The target is Multi-ubiquitin domain-containing protein.

Target sequence: MTAVSQELSKKKKDKEYKVVINGTETFLEHDRITYEELGELAFPGHDPAAMFTVTYRHADPSHGGKASGTLVAGESVKVKKKGTEFHVRLTTRS

Starting antibody Fv, with heavy (H:) and light (L:) chains each numbered sequentially: VH: EVQLVQSGAEVKKPGSSVKVSCKASGGTFSGSVISWVRQAPGQGLEWMGGILPNYGKANYAQKFQGRVTITADESTSTAYMELSSLRSEDTAVYYCARFYLSFNRDRGISWGQGTLVTVSS VL: NFMLTQPHSVSESPGKTVTISCTRSSGSIGSAVVYWYQQRPGSAPTTVIYRDDERPSGVPDRFSGSIDSSSNSASLTISGLKTEDEADYYCQSYDYDLNIRVFGGGTKLTVL

Here is the predicted structure of the unmutated complex.
Amino acid sequence: MTAVSQELSKKKKDKEYKVVINGTETFLEHDRITYEELGELAFPGHDPAAMFTVTYRHADPSHGGKASGTLVAGESVKVKKKGTEFHVRLTTRS
Amino acid sequence: EVQLVQSGAEVKKPGSSVKVSCKASGGTFSGSVISWVRQAPGQGLEWMGGILPNYGKANYAQKFQGRVTITADESTSTAYMELSSLRSEDTAVYYCARFYLSFNRDRGISWGQGTLVTVSS
Amino acid sequence: NFMLTQPHSVSESPGKTVTISCTRSSGSIGSAVVYWYQQRPGSAPTTVIYRDDERPSGVPDRFSGSIDSSSNSASLTISGLKTEDEADYYCQSYDYDLNIRVFGGGTKLTVL
Repeated sequence: MTAVSQELSKKKKDKEYKVVINGTETFLEHDRITYEELGELAFPGHDPAAMFTVTYRHADPSHGGKASGTLVAGESVKVKKKGTEFHVRLTTRS
Repeated sequence: EVQLVQSGAEVKKPGSSVKVSCKASGGTFSGSVISWVRQAPGQGLEWMGGILPNYGKANYAQKFQGRVTITADESTSTAYMELSSLRSEDTAVYYCARFYLSFNRDRGISWGQGTLVTVSS
Repeated sequence: NFMLTQPHSVSESPGKTVTISCTRSSGSIGSAVVYWYQQRPGSAPTTVIYRDDERPSGVPDRFSGSIDSSSNSASLTISGLKTEDEADYYCQSYDYDLNIRVFGGGTKLTVL
């Protein structure tokens, strides 16, 4: 009971993805996130026509991805279990 | 807590279309995906598709691809599901459900009350 | 894509404990979070468990969820059964390769 309980608890934590978006820890349901989702998380309720500058580091470079770079509309990036960081800036308002 | 309120029951003929609405009462869809799930009489829950409302980006279960269109109007906090080329086997209760993009908000999934669509000649 | 298999029905007496299983057919149960929904006859589903084992506000602590990697399954456990717990129960998870949500077939709980 105790050993199985501990193993199950450990496996539960391994399925969530902890990322940092503009300095805020955020827990994702799965290992991919889109430019659009990042805009919505960083600026909830933003204008549908809003444009963002999205940069990332410490992402998962597997399957042809990069560990760091930028995202544009329609793109996504695979994140690590932890350590992936995003910076999202609203560019149409500056 | 935000409630999801759906449009009323509909009776439709085979070959027609139906459009069901789902409105967030007392809030918005910010940070959420809205899913559509149906349940035929005596059957289980079946996921049809979902939408990221602010961007209007929808995805669909393969079974419904080509017949279902999911849209949203963020200004009225309302999502829509339209199912075309209706058949008798599309008779079901149609639910909307709100899923948050992240677990930071520590909230349960919100379900609409359901909309009965009956397809008969 | 994967399936989530639940027993068609389970039954138990008031005051006792019941466990409803939810077995994933391919890939690991631990690769995505599991939700549990309760649906009473004629009503919309309500969420009783999210994030595998967390309860929304208002859900009694006699409802608990767990994951068993060795059997590749999730479980909903209801202790101190009450007649009001008689309902259909569904598990649900996410297939991130296909970007879809997968529901289990449902379990009818009878409280005798």

All structures and binding effects here are predicted from modelled interfaces, not measured.

## Candidate 1: H:Asn54Trp + L:Arg101His

As a result of H:Asn54Trp + L:Arg101His, predicted affinity falls below that of the starting design, the first baseline. In CDR-H2, H:Asn54 hydrogen-bonds to target Glu40 and His46, while L:Arg101 in CDR-L3 forms a salt bridge with target Glu29. The variant cannot be placed reliably. Bulky tryptophan and shorter, mostly neutral histidine could each disrupt these polar contacts, so neither takes the blame alone.

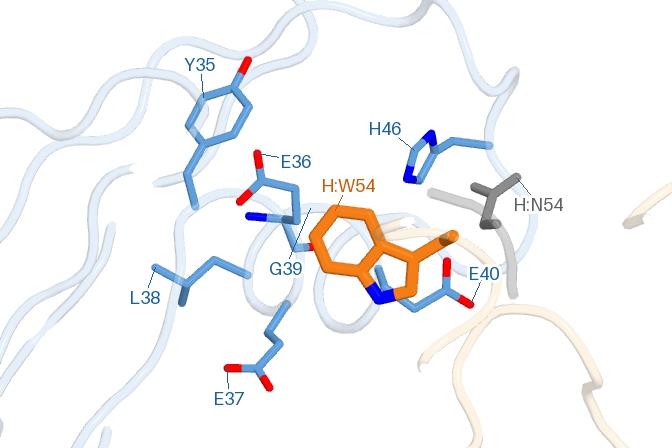
H:Asn54Trp is overlaid on the baseline pose near target Glu40 and His46, with the old side chain gray, the new one orange and target residues blue. Each close-up shows one of several predicted models, with close polar atoms joined by dashes; the text goes by what most predictions agree on, which may be fewer bonds.

## Candidate 2: L:Asp52Gly

L:Asp52Gly, applied to the baseline, yields a looser predicted binder. In CDR-L2, L:Asp52 lies against target Lys15 and pairs with its positive charge. Glycine has no side chain to do either and may also loosen the loop, although the variant's binding geometry is uncertain.

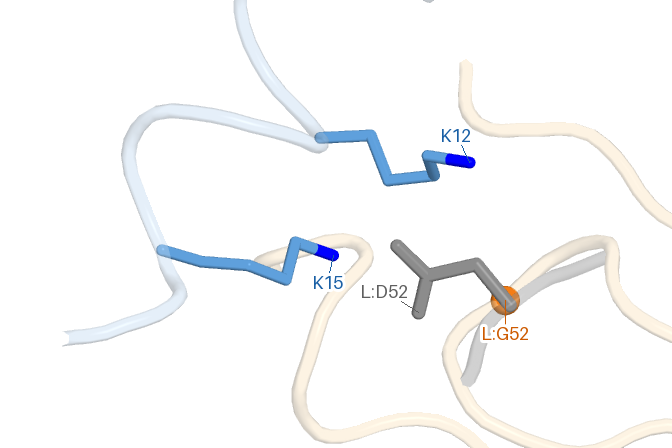
L:Asp52Gly is overlaid on the baseline pose beside target Lys12 and Lys15.

## Candidate 3: L:Tyr96Asn

Set against the baseline, the L:Tyr96Asn variant is predicted to bind far tighter. The CDR-L3 tyrosine rests on target loop residues His30 and Asp31. Asparagine still touches His30 and hydrogen-bonds to both, suggesting that a compact side chain fits this loop better than a large ring.

Nearby, L:Val33 gains a backbone hydrogen bond with target Glu29, and L:Arg51 trades its salt bridge with target Glu16 for contact with Lys15. H:Phe103 also settles against target Phe27. This candidate becomes the baseline.

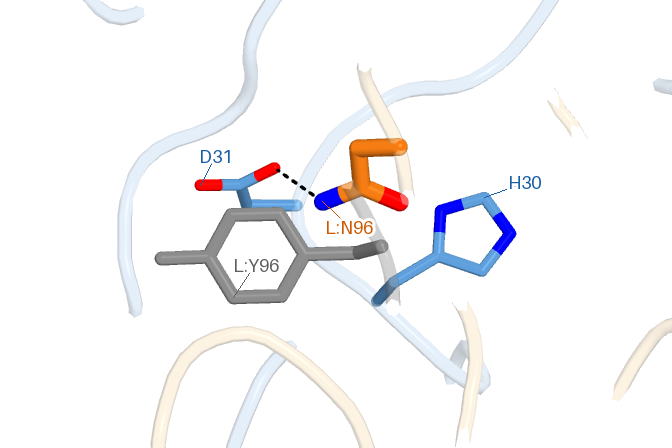
L:Tyr96Asn is shown with target His30 and Asp31.

## Candidate 4: H:Phe103Leu

With H:Phe103Leu, the binder's modelled hold on the target tightens. This CDR-H3 residue makes a backbone-to-backbone hydrogen bond with Phe27 in a target strand. Leucine keeps that bond and the packing against target Phe27 and Glu29, though not Leu28, while H:Ser30 gains a hydrogen bond to target Glu40. The local contacts do not explain the gain, but a smaller hydrophobic side chain may sit more easily beside the strand. The mutation is carried forward.

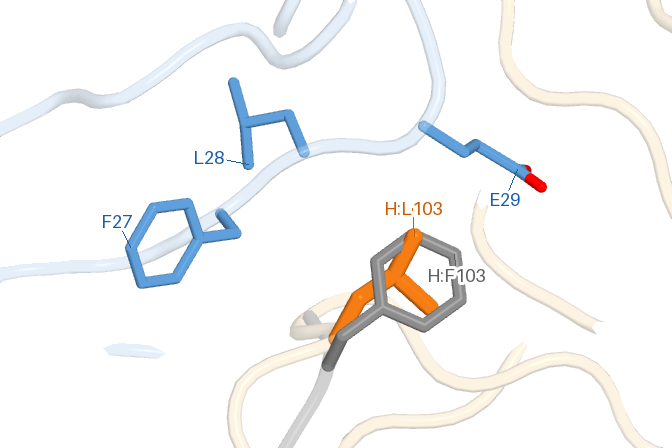
H:Phe103Leu is shown against target Phe27, Leu28 and Glu29.

## Candidate 5: H:Lys57Arg + L:Val33Tyr

The next pair is H:Lys57Arg + L:Val33Tyr, and the resulting binder is predicted to be far looser than the baseline. H:Lys57 in CDR-H2 touches target Glu36, whereas arginine finds no stable partner. In CDR-L1, L:Val33 packs against target Glu29 and bonds to its backbone. Tyrosine instead reaches target Lys12, Lys15 and Glu16, and L:Asn96 loses its bond to target Asp31. The new contacts may be a poor exchange for the grip on Glu29, but either mutation could be responsible.

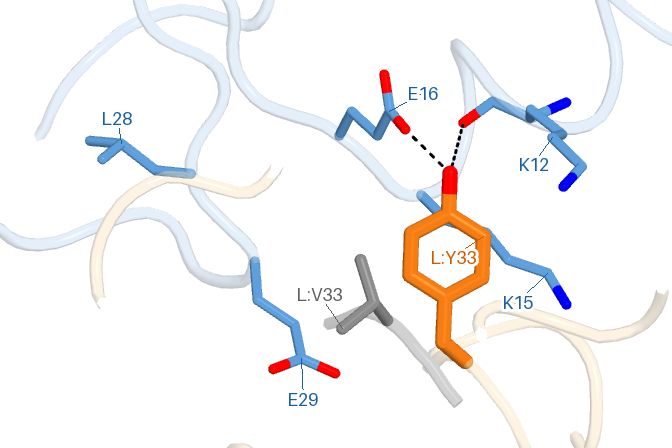
L:Val33Tyr is shown among target Lys12, Lys15, Glu16 and Glu29.

## Candidate 6: H:Tyr55His + L:Asn96Val

The computed effect of H:Tyr55His + L:Asn96Val on binding is favorable. In CDR-H2, histidine preserves tyrosine's packing against target Glu36 and His46 and its hydrogen bond to His46, and adds a bond to the Glu36 backbone. L:Val96 gives up asparagine's bond to target Asp31 but lies against Arg32 as well as His30. Elsewhere, H:Ser30 loses its bond to target Glu40.

Either the smaller polar ring or the branched nonpolar side chain could supply the gain. Both enter the baseline.

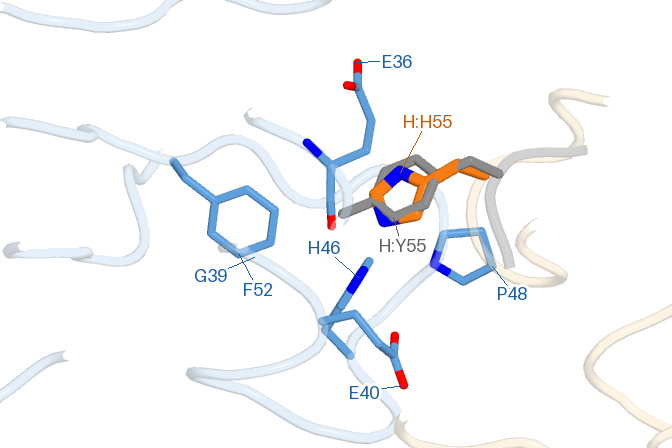
H:Tyr55His is shown near target Glu36, Glu40 and His46.

## Candidate 7: L:Ala32Asp

As a result of L:Ala32Asp, predicted affinity drops. Both alanine and aspartate at this CDR-L1 position only graze target Glu29 and His30, so no lost contact accounts for the result. A plausible cause is the negative charge placed near Glu29 without a compensating partner. Alanine stays.

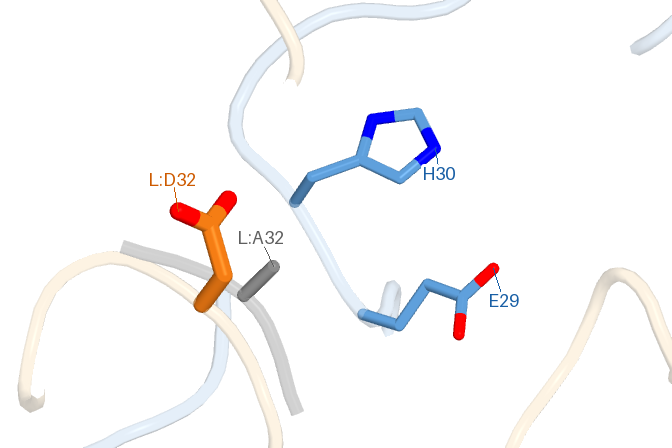
L:Ala32Asp is shown beside target Glu29 and His30.

## Candidate 8: H:Phe99Pro + H:Leu103Tyr

Applying H:Phe99Pro + H:Leu103Tyr yields a much looser binder in the prediction. H:Phe99 only brushes target Glu29, while H:Leu103 lies along target Phe27, Leu28 and Glu29. No dependable arrangement emerges for the variant. Proline could distort CDR-H3 and tyrosine could crowd the strand, but this pair cannot separate those effects.

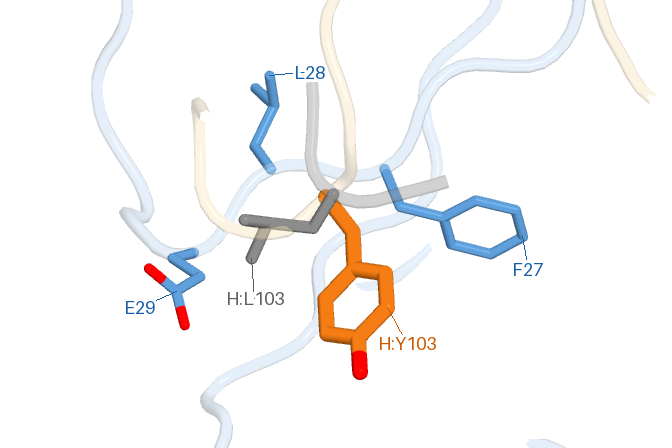
H:Leu103Tyr is shown with target Phe27, Leu28 and Glu29.

## Candidate 9: H:Ser102Met

Compared with the baseline, the H:Ser102Met variant is expected to bind far more weakly. The CDR-H3 serine sits at the margin of target Thr26, Phe27 and Leu41, and methionine makes fuller contact with Thr26. That added packing does not explain the loss. The position may need a small or polar residue for the loop to sit properly against the target.

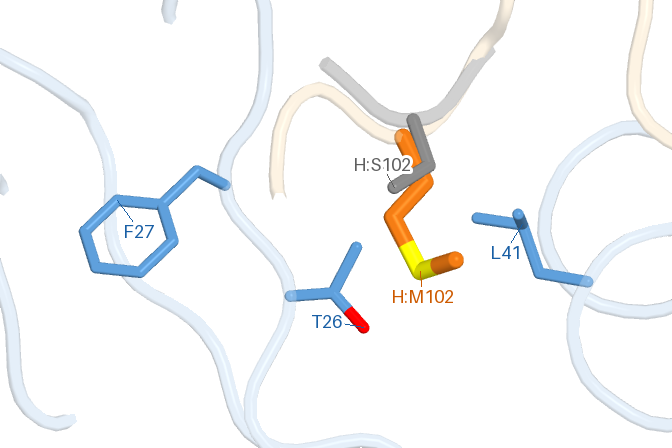
H:Ser102Met is shown near target Thr26, Phe27 and Leu41.

## Candidate 10: H:Phe29Leu

With H:Phe29Leu, the predicted hold on the target is essentially unchanged. The CDR-H1 phenylalanine scarcely reaches target Glu40, and leucine makes no lasting target contact. Exchanging hydrophobic residues at this peripheral site seems to matter little. The baseline keeps phenylalanine.

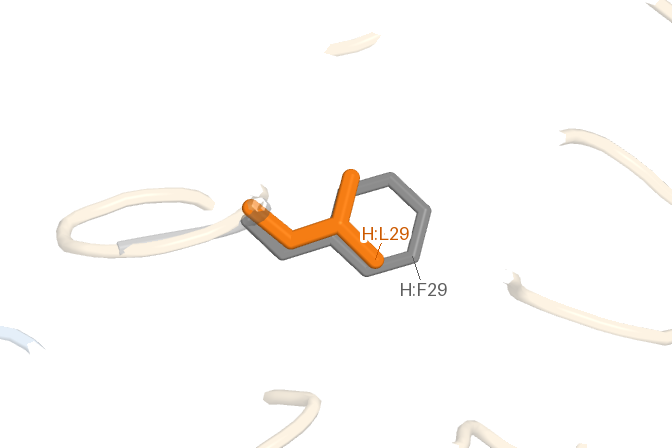
H:Phe29Leu is shown with no target residue close enough to draw.

## Candidate 11: L:Ser31Tyr + L:Asp52Trp

Here L:Ser31Tyr + L:Asp52Trp is evaluated, and the modelled binder is far looser than the baseline. L:Ser31 in CDR-L1 skirts target Tyr17 and the loop from Glu29 to Asp31, while L:Asp52 now has only marginal contact with target Lys15. The variant's placement is unresolved. Large aromatic rings may not fit where these small polar residues sit, and removing the acid near Lys15 may also cost something.

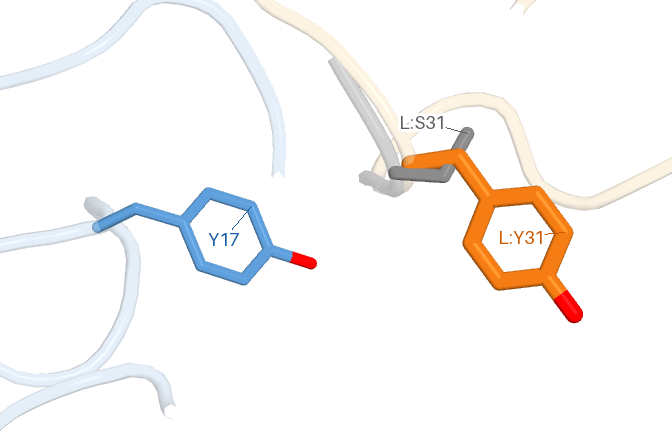
L:Ser31Tyr is overlaid on the baseline pose beside target Tyr17.

## Candidate 12: L:Val96Gln

The predicted effect of L:Val96Gln on binding is detrimental. Glutamine keeps valine's contact with target His30 but loses Arg32, and the backbone bond between L:Val33 and target Glu29 disappears. Gains elsewhere, including a salt bridge from L:Asp52 to target Lys15, apparently do not compensate. Since the shorter amide asparagine improves on tyrosine here, length seems a likelier problem than polarity.

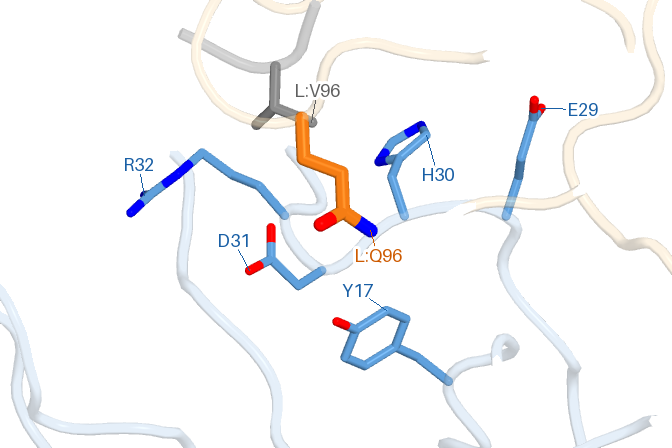
L:Val96Gln is shown with target His30, Asp31 and Arg32.

## Candidate 13: L:Tyr94Lys

As a result of L:Tyr94Lys, computed affinity declines. The CDR-L3 tyrosine rests against target His30. Lysine maintains contact and adds a hydrogen bond to it, but neighboring L:Val96 loses touch with target Arg32. A rigid ring may support this part of the interface better than a flexible, charged chain does.

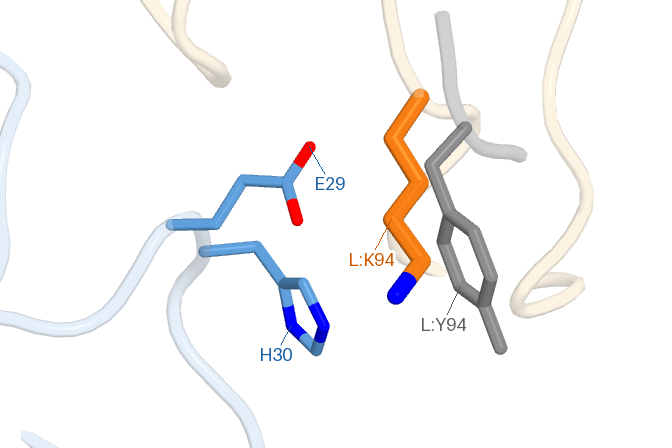
L:Tyr94Lys is shown beside target Glu29 and His30.

## Candidate 14: H:Leu103Met + L:Val96Lys

H:Leu103Met + L:Val96Lys, applied to the baseline, yields a far looser predicted binder. Methionine retains the backbone bond to target Phe27 and exchanges contact with Leu28 for Glu16. Lysine leaves target Arg32 and hydrogen-bonds to target Tyr17, bringing its positive charge close to target Lys81. Repulsion is a reasonable suspect, although methionine's share is unknown.

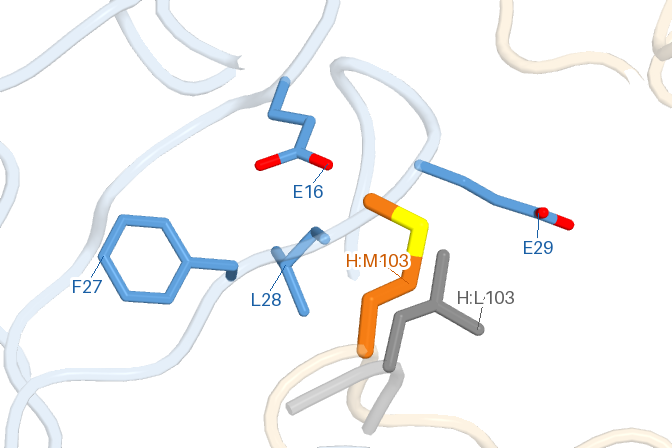
H:Leu103Met is shown with target Glu16, Phe27, Leu28 and Glu29.

## Candidate 15: H:Leu103Tyr

Against the baseline, the variant carrying only H:Leu103Tyr is predicted to bind much more weakly. Tyrosine reproduces leucine's contacts with target Phe27, Leu28 and Glu29. However, H:Asn104 loses its hydrogen bond to the target Phe27 backbone, and L:Val96 separates from target Arg32. The larger ring probably displaces the binder, consistent with leucine outperforming phenylalanine. This mutation alone could explain candidate 8, leaving proline's effect open.

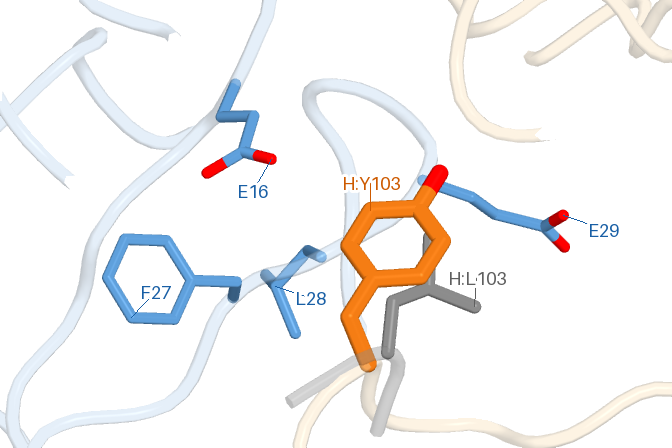
H:Leu103Tyr is shown among target Glu16, Phe27, Leu28 and Glu29.

## Candidate 16: L:Tyr35Arg + L:Arg101Asn

With L:Tyr35Arg + L:Arg101Asn, the modelled hold on the target loosens sharply. Both original residues engage target Glu29, L:Tyr35 from CDR-L1 through packing and a hydrogen bond, and L:Arg101 through a salt bridge. The variant has no trustworthy bound structure, but moving the positive charge to another loop apparently cannot replace that arrangement.

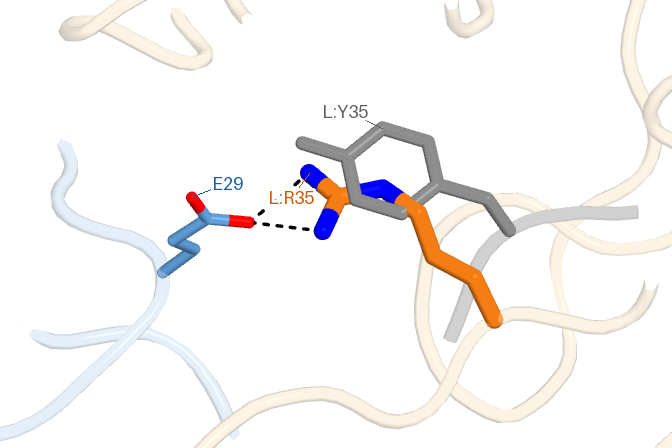
L:Tyr35Arg is shown with target Glu29.

## Candidate 17: H:Leu101Phe + L:Ala32Asp

Under evaluation is H:Leu101Phe + L:Ala32Asp, and the resulting binder is predicted to be far looser than the baseline. H:Leu101 in CDR-H3 nestles against Glu37, Glu40 and Leu41 on a target helix, while L:Ala32 lies at the edge of target Glu29 and His30. The new contacts cannot be assigned reliably. Because L:Ala32Asp alone causes a smaller loss, phenylalanine probably adds to the damage, perhaps by crowding the helix.

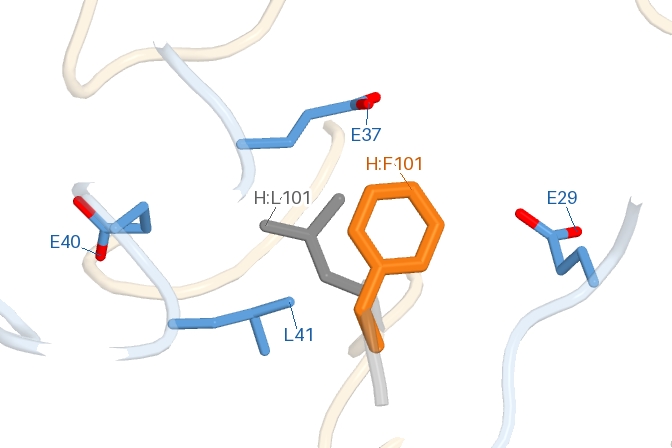
H:Leu101Phe is overlaid on the baseline pose near target Glu37, Glu40 and Leu41.

## What the target wants

The best design is candidate 6, which differs from the start by H:Tyr55His + H:Phe103Leu + L:Tyr96Val. It is predicted to bind far tighter than the start, through a confidently modelled interface.

Final sequence: VH: EVQLVQSGAEVKKPGSSVKVSCKASGGTFSGSVISWVRQAPGQGLEWMGGILPNHGKANYAQKFQGRVTITADESTSTAYMELSSLRSEDTAVYYCARFYLSLNRDRGISWGQGTLVTVSS VL: NFMLTQPHSVSESPGKTVTISCTRSSGSIGSAVVYWYQQRPGSAPTTVIYRDDERPSGVPDRFSGSIDSSSNSASLTISGLKTEDEADYYCQSYDVDLNIRVFGGGTKLTVL

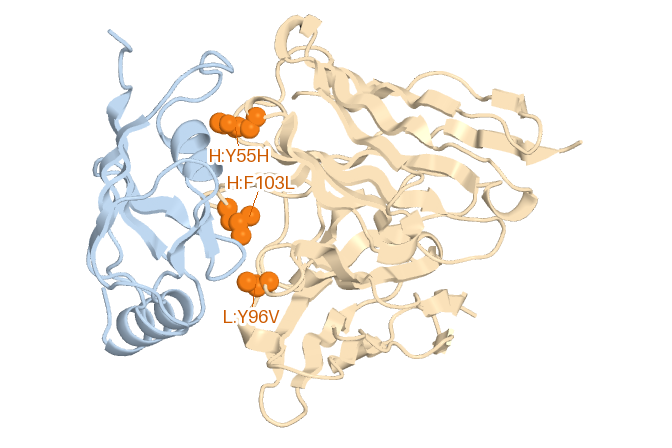
The final complex is shown with the target pale blue, the binder pale orange and the side chains that differ from the start as orange spheres.

Along the target's Glu25 to Phe27 strand, the predictions favor hydrogen bonds to the backbone from H:Leu103 and H:Asn104, with leucine preferred to an aromatic ring at H:103 and a small serine at H:102. Target Glu29 is best served by the charge of L:Arg101, the hydroxyl of L:Tyr35 and the backbone of L:Val33. Beside it, target His30 and Arg32 suit aromatic L:Tyr94 and a compact residue such as valine at L:96.

Across the target's Glu36 to Leu41 helix and nearby His46, the favored design uses aliphatic H:Leu52 and H:Leu101 for packing and polar H:Asn54 and H:His55 for hydrogen bonds. In CDR-L2, it pairs L:Arg51 with target Glu16 and L:Glu54 with target Lys12, and keeps L:Asp52 near target Lys15.

The predictions disfavor an acid at L:32, long side chains at L:96 or H:102, and combinations that disturb the partners of target Glu29. They tend to reward modest side chains that preserve the surrounding bonds over larger ones that merely add a contact.